# Shaping a minibinder against RidA

The starting design is a 76-residue minibinder that rests its first and third helices against the bacterial enamine deaminase RidA. Every structure and outcome here comes from computation; nothing has been measured at the bench.

Target sequence: MTPGVFSQSVRVGDWLFIAGQDSIGLDQQTIGAGDLVMQTNVSMMHIKDIVEAAGGTLDDVVKTTVYLLEGQDRSLFASTYQRFFKTQKRSQWMPAGLTLGVEDLAPDCLVEIDAVAYLRSRR

Starting binder: MSSQEIYADIVFDFQESYRKKKELPDASARALIRSKIKELKRKGDKSLIKSLIKGLKQVVPNGDSAAMAFLDELEQ

In silico complex, binder last:
Amino acid sequence: MTPGVFSQSVRVGDWLFIAGQDSIGLDQQTIGAGDLVMQTNVSMMHIKDIVEAAGGTLDDVVKTTVYLLEGQDRSLFASTYQRFFKTQKRSQWMPAGLTLGVEDLAPDCLVEIDAVAYLRSRR
Amino acid sequence: MSSQEIYADIVFDFQESYRKKKELPDASARALIRSKIKELKRKGDKSLIKSLIKGLKQVVPNGDSAAMAFLDELEQ
Repeated sequence: MTPGVFSQSVRVGDWLFIAGQDSIGLDQQTIGAGDLVMQTNVSMMHIKDIVEAAGGTLDDVVKTTVYLLEGQDRSLFASTYQRFFKTQKRSQWMPAGLTLGVEDLAPDCLVEIDAVAYLRSRR
Repeated sequence: MSSQEIYADIVFDFQESYRKKKELPDASARALIRSKIKELKRKGDKSLIKSLIKGLKQVVPNGDSAAMAFLDELEQ
């Protein structure tokens, strides 16, 4: 994530809008270059960190949009991604969303994910 | 489970444990990860294991020698 270009998240009332998360580390290098599973996990862990910092959990994520580099294995992405919601004891639903094939992302980036959370009764 | 599914489980388990405490996963979490690595090794996909360990090492700061030693152990 390149700092300074946009907010990592914006909260409006109970709604939290989370900027696209990818697998870029502190040194501007992609964690898990060539590795869709690693990058999906890192991207989702960033989303999880942002929601938890706002006092929520991944159960509060109601919508995601996934930007998957053209040619990447959609089934492998899906099986990795869903683990963040299916392994939660309280979560019974996936967030609304879609996965889009895209021509380009940041260098070595295979996937990017943005999200919207609803933080009902979270303070 | 397929090799990729086991891989994804290991990445999830390690990152979930590590991100909260910024320290080596506890004994229970390590035992679970070792068990899944053993299963992955039985499937014989050495390049996948190498990629897994490489990626997990990128999640860990360079100064965390305990986490690095654990990851080196898993690769052997």

The binder's helix 1 lies along target Val37, Met38, Met45 and Phe84, with salt bridges to target Arg83, Lys48, Asp49 and Glu52. Helix 3 meets target Met38 and the target loop from Thr30 to Gly32. All substitutions are in the binder, and the starting design is the current lead until a variant beats it.

## Round 1

Problem: Consider Phe12Leu in helix 1, where the phenylalanine rests against target Met45 and Phe84. Does it raise, lower, or preserve predicted binding?

Solution: It lowers it. Leucine keeps target Phe84 but loses Met45, probably because it is too small to span both.

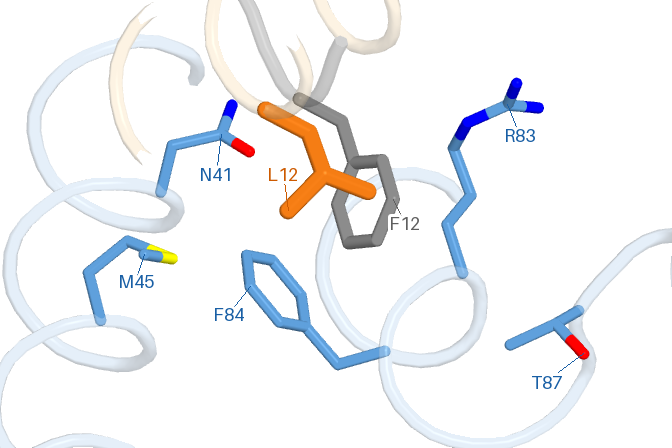
Phe12Leu beside target Met45 and Phe84, with the old side chain gray, the new one orange and target residues blue. Dashes in these pictures mark polar contacts in a single prediction; the discussion ignores those that don't recur across predictions.

## Round 2

Problem: Phe12Trp comes with Glu16Val, also in helix 1. Phe12 touches target Met45 and Phe84, while Glu16 pairs with target Lys48. Would this variant be preferred over the current lead?

Solution: No, the lead is predicted to bind far better. The variant finds no reliable placement. A bulkier ring, a lost salt bridge or both could be responsible.

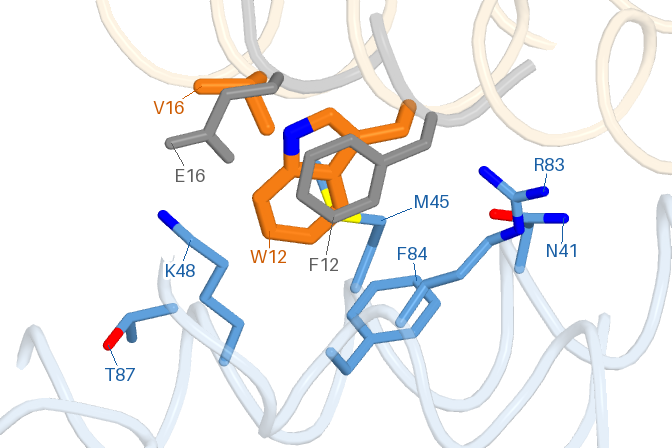
Phe12Trp and Glu16Val with target Met45, Lys48 and Phe84.

## Round 3

Problem: Arg19 in binder helix 1 lies against target Lys48 and forms salt bridges with target Asp49 and Glu52. Is complex formation favoured or disfavoured by Arg19Met?

Solution: Disfavoured, in the prediction. Methionine touches only target Met45; binder Phe12 loses that contact, and binder Glu16 loses its salt bridge. Arginine's attraction to the two acids seems to outweigh any repulsion from the lysine.

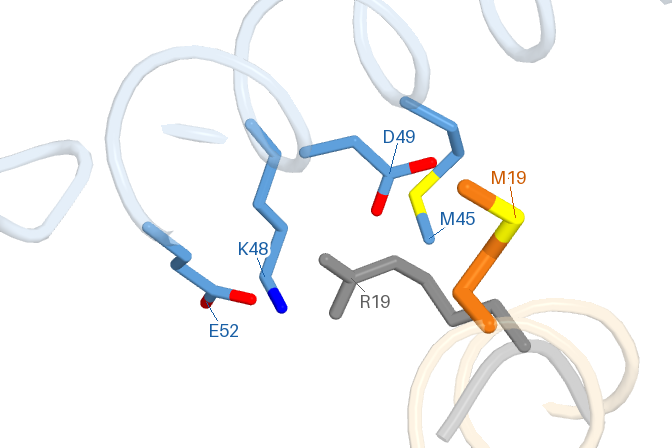
Arg19Met with target Met45, Lys48, Asp49 and Glu52.

## Round 4

Problem: Gln58 in binder helix 3 leans on target Ile31 and hydrogen-bonds to the backbone of target Thr30 and Gly32. Is the Gln58Phe variant a weaker or stronger partner?

Solution: Far weaker, by prediction, with no dependable binding arrangement. A phenyl ring cannot replace the amide's hydrogen bonds, which likely anchor helix 3 to the loop.

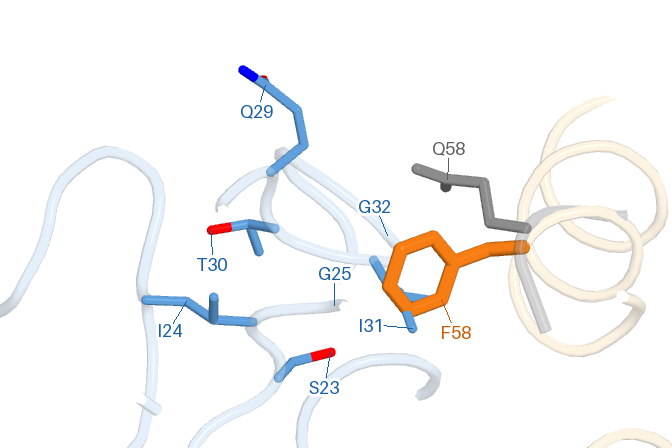
Gln58Phe, overlaid on the earlier design's pose, with target Thr30, Ile31 and Gly32.

## Round 5

Problem: Consider Gln15Leu in helix 1, where the glutamine contacts target Met45. Does it raise, lower, or preserve predicted binding?

Solution: It raises it, and the variant becomes the current lead. Leucine keeps target Met45 and adds Asn41 and Val42. A nonpolar side chain plausibly suits this largely greasy patch of helix better than an amide does.

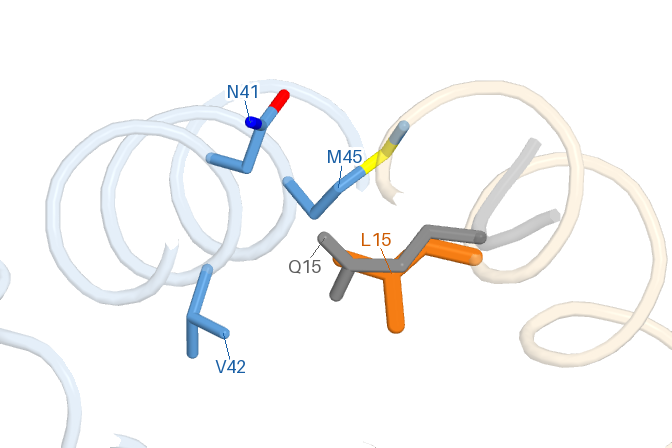
Gln15Leu with target Asn41, Val42 and Met45.

## Round 6

Problem: Arg19Ser shortens the side chain that bridges to target Asp49 and Glu52. Would this variant be preferred over the current lead?

Solution: No, the lead is expected to bind better. Serine only grazes target Met45 and Asp49, and binder Lys20 now sits near the like-charged target Lys48. As with methionine, the missing salt bridges are the likely cost.

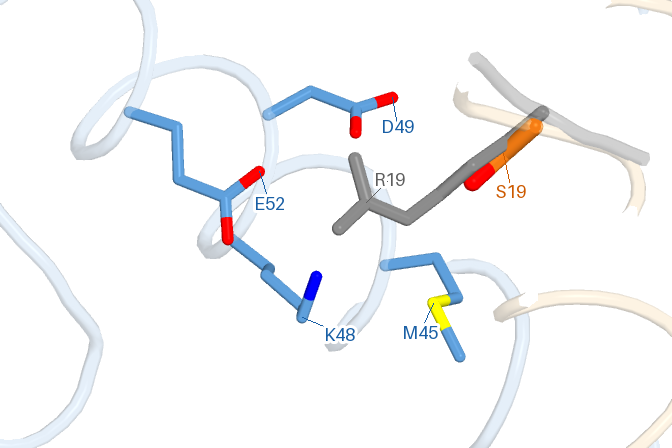
Arg19Ser with target Met45, Lys48, Asp49 and Glu52.

## Round 7

Problem: Phe12Tyr adds a hydroxyl to the ring lying on target Met45 and Phe84. Is complex formation favoured or disfavoured?

Solution: Favoured, as computed, so Tyr12 joins the current lead. Both contacts survive, and a hydrogen bond to target Lys48 appears. Tyrosine seems to keep the reach that leucine lacks while offering a polar tip.

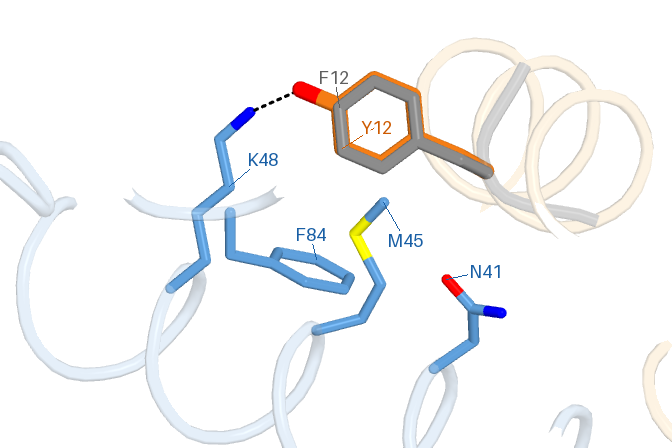
Phe12Tyr with target Met45, Lys48 and Phe84.

## Round 8

Problem: Ala8Asp in helix 1 comes with Ser51Arg in helix 3. The alanine brushes target Val37, Asn41, Thr80 and Arg83, and the serine brushes target Asp35. Is this variant a weaker or stronger partner?

Solution: Stronger, the prediction says, and both substitutions are kept. Asp8 nestles against target Val37, Thr80 and Arg83, hydrogen-bonds to Asn41 and Thr80, and forms a salt bridge with Arg83. Arg51 forms another with target Asp35. Each supplies a complementary charge, so either or both may explain the gain.

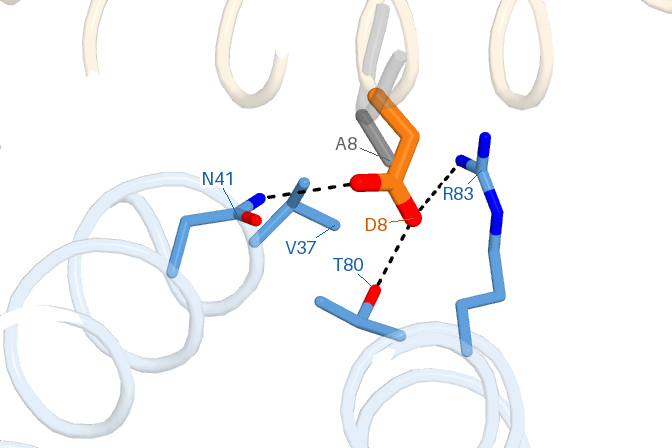
Ala8Asp with target Val37, Asn41, Thr80 and Arg83.

## Round 9

Problem: Consider Leu52Met in helix 3, where the leucine only just reaches target Met38. Does it raise, lower, or preserve predicted binding?

Solution: It lowers it. Methionine makes the same glancing contact, so the contacts do not explain the loss.

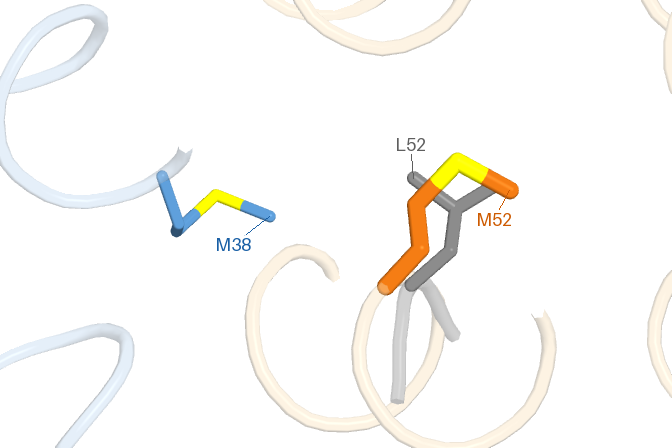
Leu52Met with target Met38.

## Round 10

Problem: Glu5Gln and Val11Arg both alter helix 1. Glu5 skims target Arg83, while Val11 sits against target Met38 and Asn41. Would this variant be preferred over the current lead?

Solution: No, the lead's predicted binding is far better, and the variant has no trustworthy pose. A long, charged side chain may fit poorly in valine's place, though the two substitutions cannot be separated here.

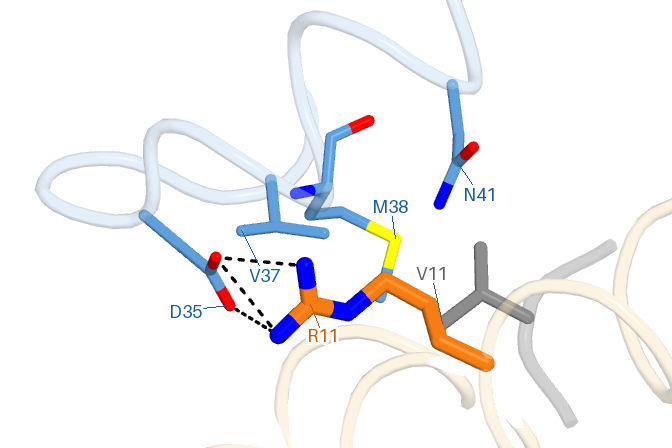
Val11Arg with target Asp35, Val37, Met38 and Asn41.

## Round 11

Problem: Gln4, near the start of binder helix 1, touches target Leu76. Is complex formation favoured or disfavoured by Gln4Ile?

Solution: Favoured, as modelled, and Ile4 enters the current lead. Isoleucine contacts both target Val37 and Leu76. The hydrophobic match probably outweighs the hydrogen bond that binder Asp8 loses to target Thr80.

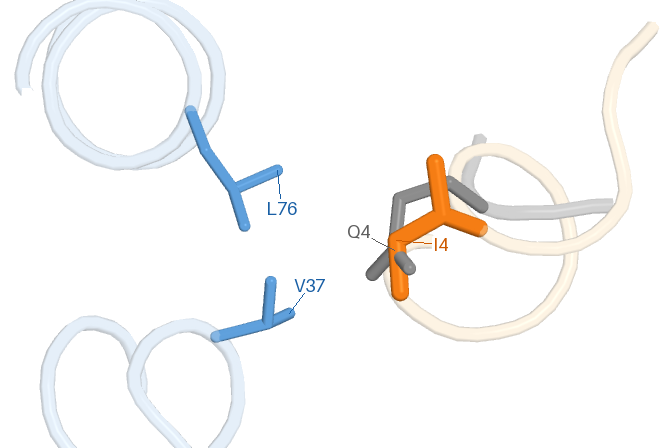
Gln4Ile with target Val37 and Leu76.

## Round 12

Problem: Pro61, in a binder loop, lightly touches target Leu26. Is the Pro61Leu variant a weaker or stronger partner?

Solution: Apparently neither; predicted binding is about the same, and proline stays. Leucine makes fuller contact with target Leu26, but packing between these loops seems to add little.

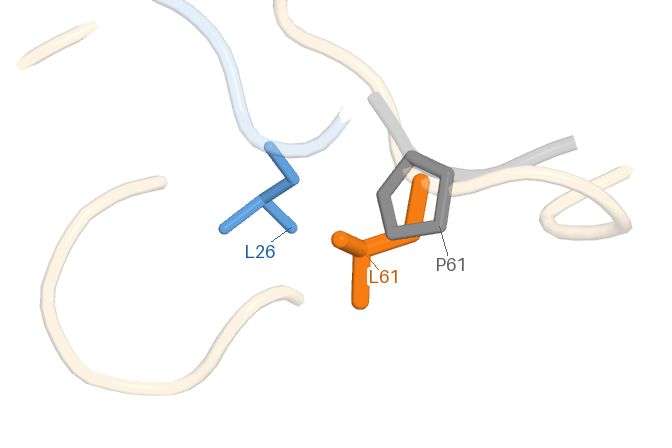
Pro61Leu with target Leu26.

## Round 13

Problem: Consider Leu15Ile, which reshapes the side chain covering target Asn41, Val42 and Met45. Does it raise, lower, or preserve predicted binding?

Solution: It roughly preserves it, and leucine stays. Isoleucine retains only target Met45, just as glutamine does, which suggests that nonpolar character matters more here than the exact contacts.

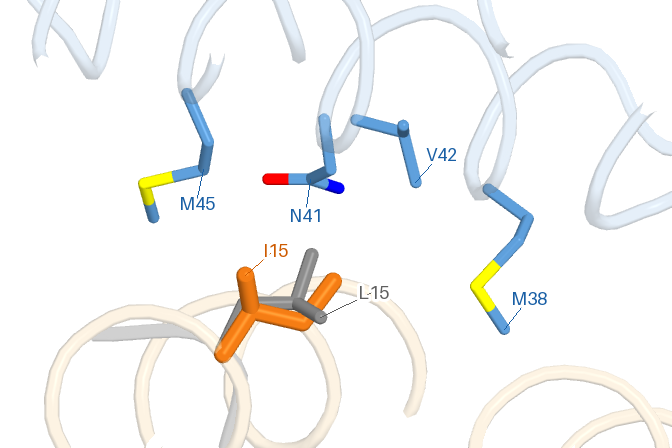
Leu15Ile with target Asn41, Val42 and Met45.

## Round 14

Problem: Binder Asp8 touches target Val37 and Thr80, hydrogen-bonds to target Asn41, and holds target Arg83 through a salt bridge and a backbone hydrogen bond. Would Asp8Glu be preferred over the current lead?

Solution: No, the lead is computed to bind far better. Glutamate keeps the packing and salt bridge, but its hydrogen bonds go to target Ser79 and Thr80 instead. With charge unchanged, the extra methylene presumably spoils a close geometric fit.

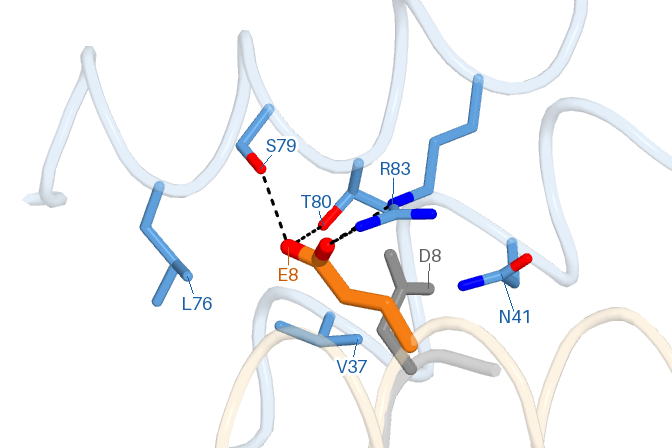
Asp8Glu with target Asn41, Ser79, Thr80 and Arg83.

## Round 15

Problem: Tyr18 in binder helix 1 has no lasting target contact, and binder Pro61 grazes target Leu26. Is complex formation favoured or disfavoured by Tyr18Phe together with Pro61Gly?

Solution: Neither; predicted formation is essentially unaffected, and the lead stands. Neither new residue engages the target consistently, so both positions probably lie outside the working interface.

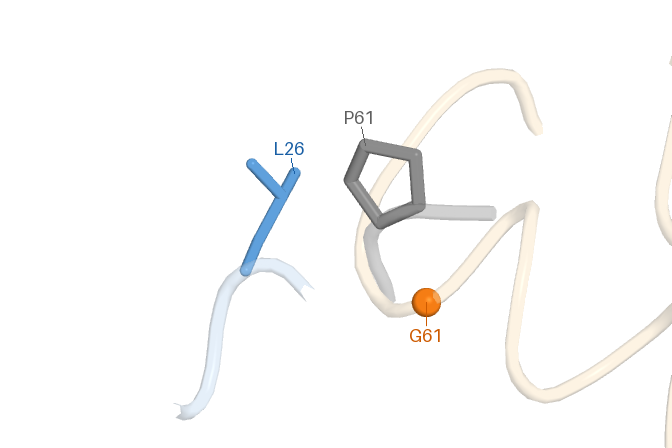
Pro61Gly with target Leu26.

## Round 16

Problem: Binder Glu16 forms a salt bridge with target Lys48. Is the Glu16Trp variant a weaker or stronger partner?

Solution: Weaker, it appears from the prediction. Tryptophan lies on target Met45 and Lys48 but cannot pair charges, and binder Arg19 loses its contact with Lys48 and its bridge to target Glu52. Added bulk seems a poor trade for this charged network.

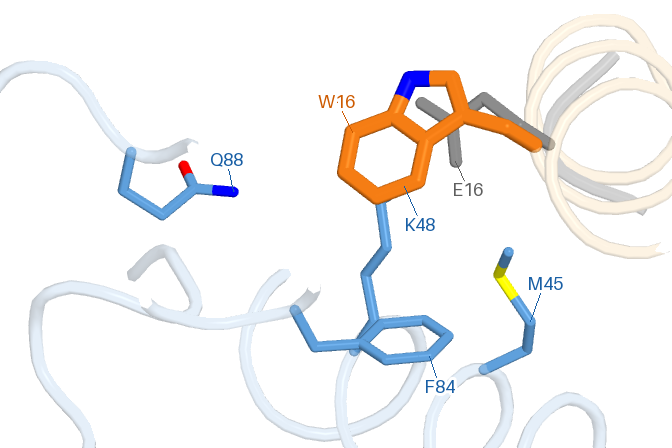
Glu16Trp with target Met45 and Lys48.

## Round 17

Problem: Consider Val11Asn, at the position set against target Met38 and Asn41. Does it raise, lower, or preserve predicted binding?

Solution: It lowers it sharply. The binder adopts a different pose, in which Asn11 has no stable target contact. The original arrangement likely depends on a compact nonpolar residue here, a reading consistent with round 10.

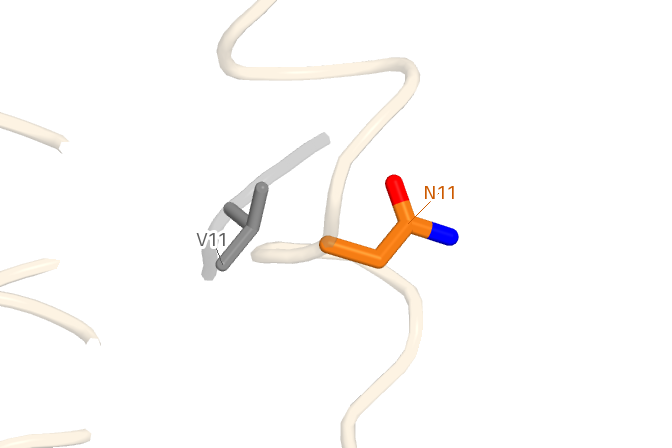
Val11Asn, with the old binder overlaid on the variant's pose.

## Round 18

Problem: Val59 in binder helix 3 rests on target Ile31. Would the Val59Ala variant be preferred over the current lead?

Solution: No; neither is predicted to bind appreciably better, so valine stays. Alanine merely brushes target Leu26 and Ile31, and binder Gln58 loses its hydrogen bond to target Thr30. The glutamine's remaining hold on the loop may suffice.

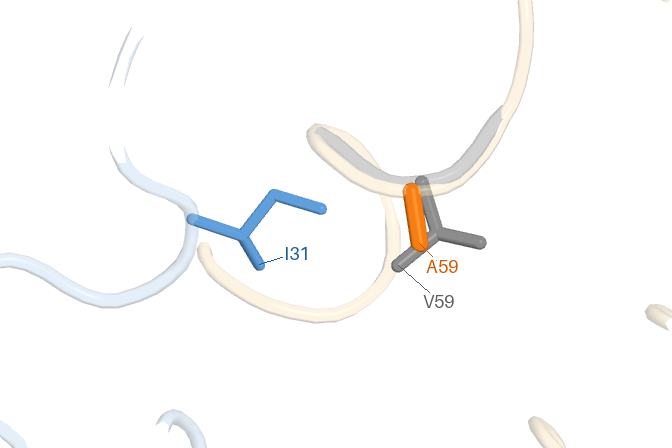
Val59Ala with target Ile31.

## Round 19

Problem: In the current lead, binder Arg51 lies against target Asp35, though no longer in a salt bridge. Is the Arg51Lys variant a weaker or stronger partner?

Solution: Apparently neither, as modelled, and arginine stays. Lysine makes the same contact, suggesting that either long, positive side chain serves.

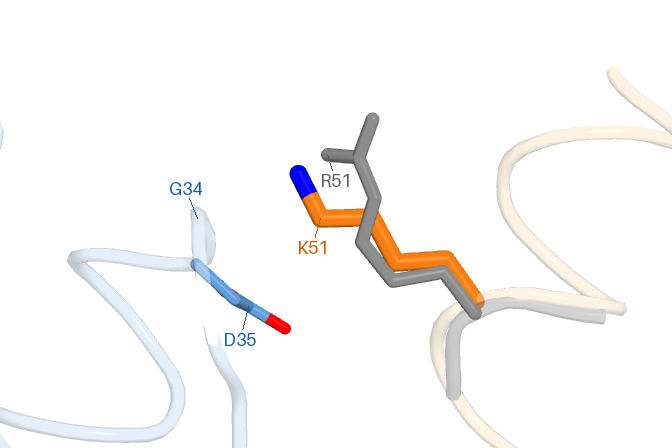
Arg51Lys with target Gly34 and Asp35.

## What this target wants

The best design is the lead from round 11, carrying Gln4Ile, Ala8Asp, Phe12Tyr, Gln15Leu and Ser51Arg. It is predicted to bind far better than the starting design, and its interface is modelled with confidence.

Final binder: MSSIEIYDDIVYDFLESYRKKKELPDASARALIRSKIKELKRKGDKSLIKRLIKGLKQVVPNGDSAAMAFLDELEQ

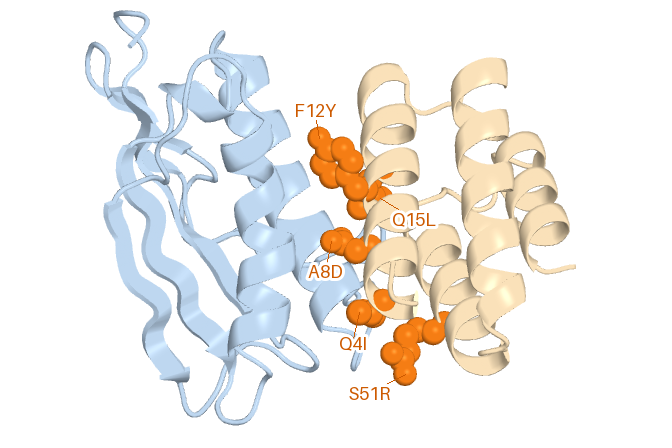
The final complex, with the target pale blue, the binder pale orange and side chains that differ from the start as orange spheres.

The predictions favour a hydrophobic stripe along binder helix 1: isoleucine at position 4 against target Val37 and Leu76, valine at 11 against target Met38, and leucine or isoleucine at 15 against target Met45. At 12 they prefer tyrosine, spanning target Met45 and Phe84. In the final complex it also touches target Arg83 but lacks the hydrogen bond to target Lys48, so the source of its advantage is uncertain.

Around that stripe, they favour matched charges. Binder Asp8 and the unvaried Asp9 face target Arg83, binder Glu16 faces target Lys48, and binder Arg19 faces target Asp49 and Glu52. On helix 3 they favour glutamine at 58 for the backbone of the target loop, and accept arginine or lysine at 51 beside target Asp35. Binder positions 18, 59 and 61 tolerate the substitutions tried, without gain.

The predictions argue against a polar residue at binder position 11, a longer acid at 8, leucine at 12, methionine at 52, phenylalanine at 58, and giving up the charges at 16 or 19.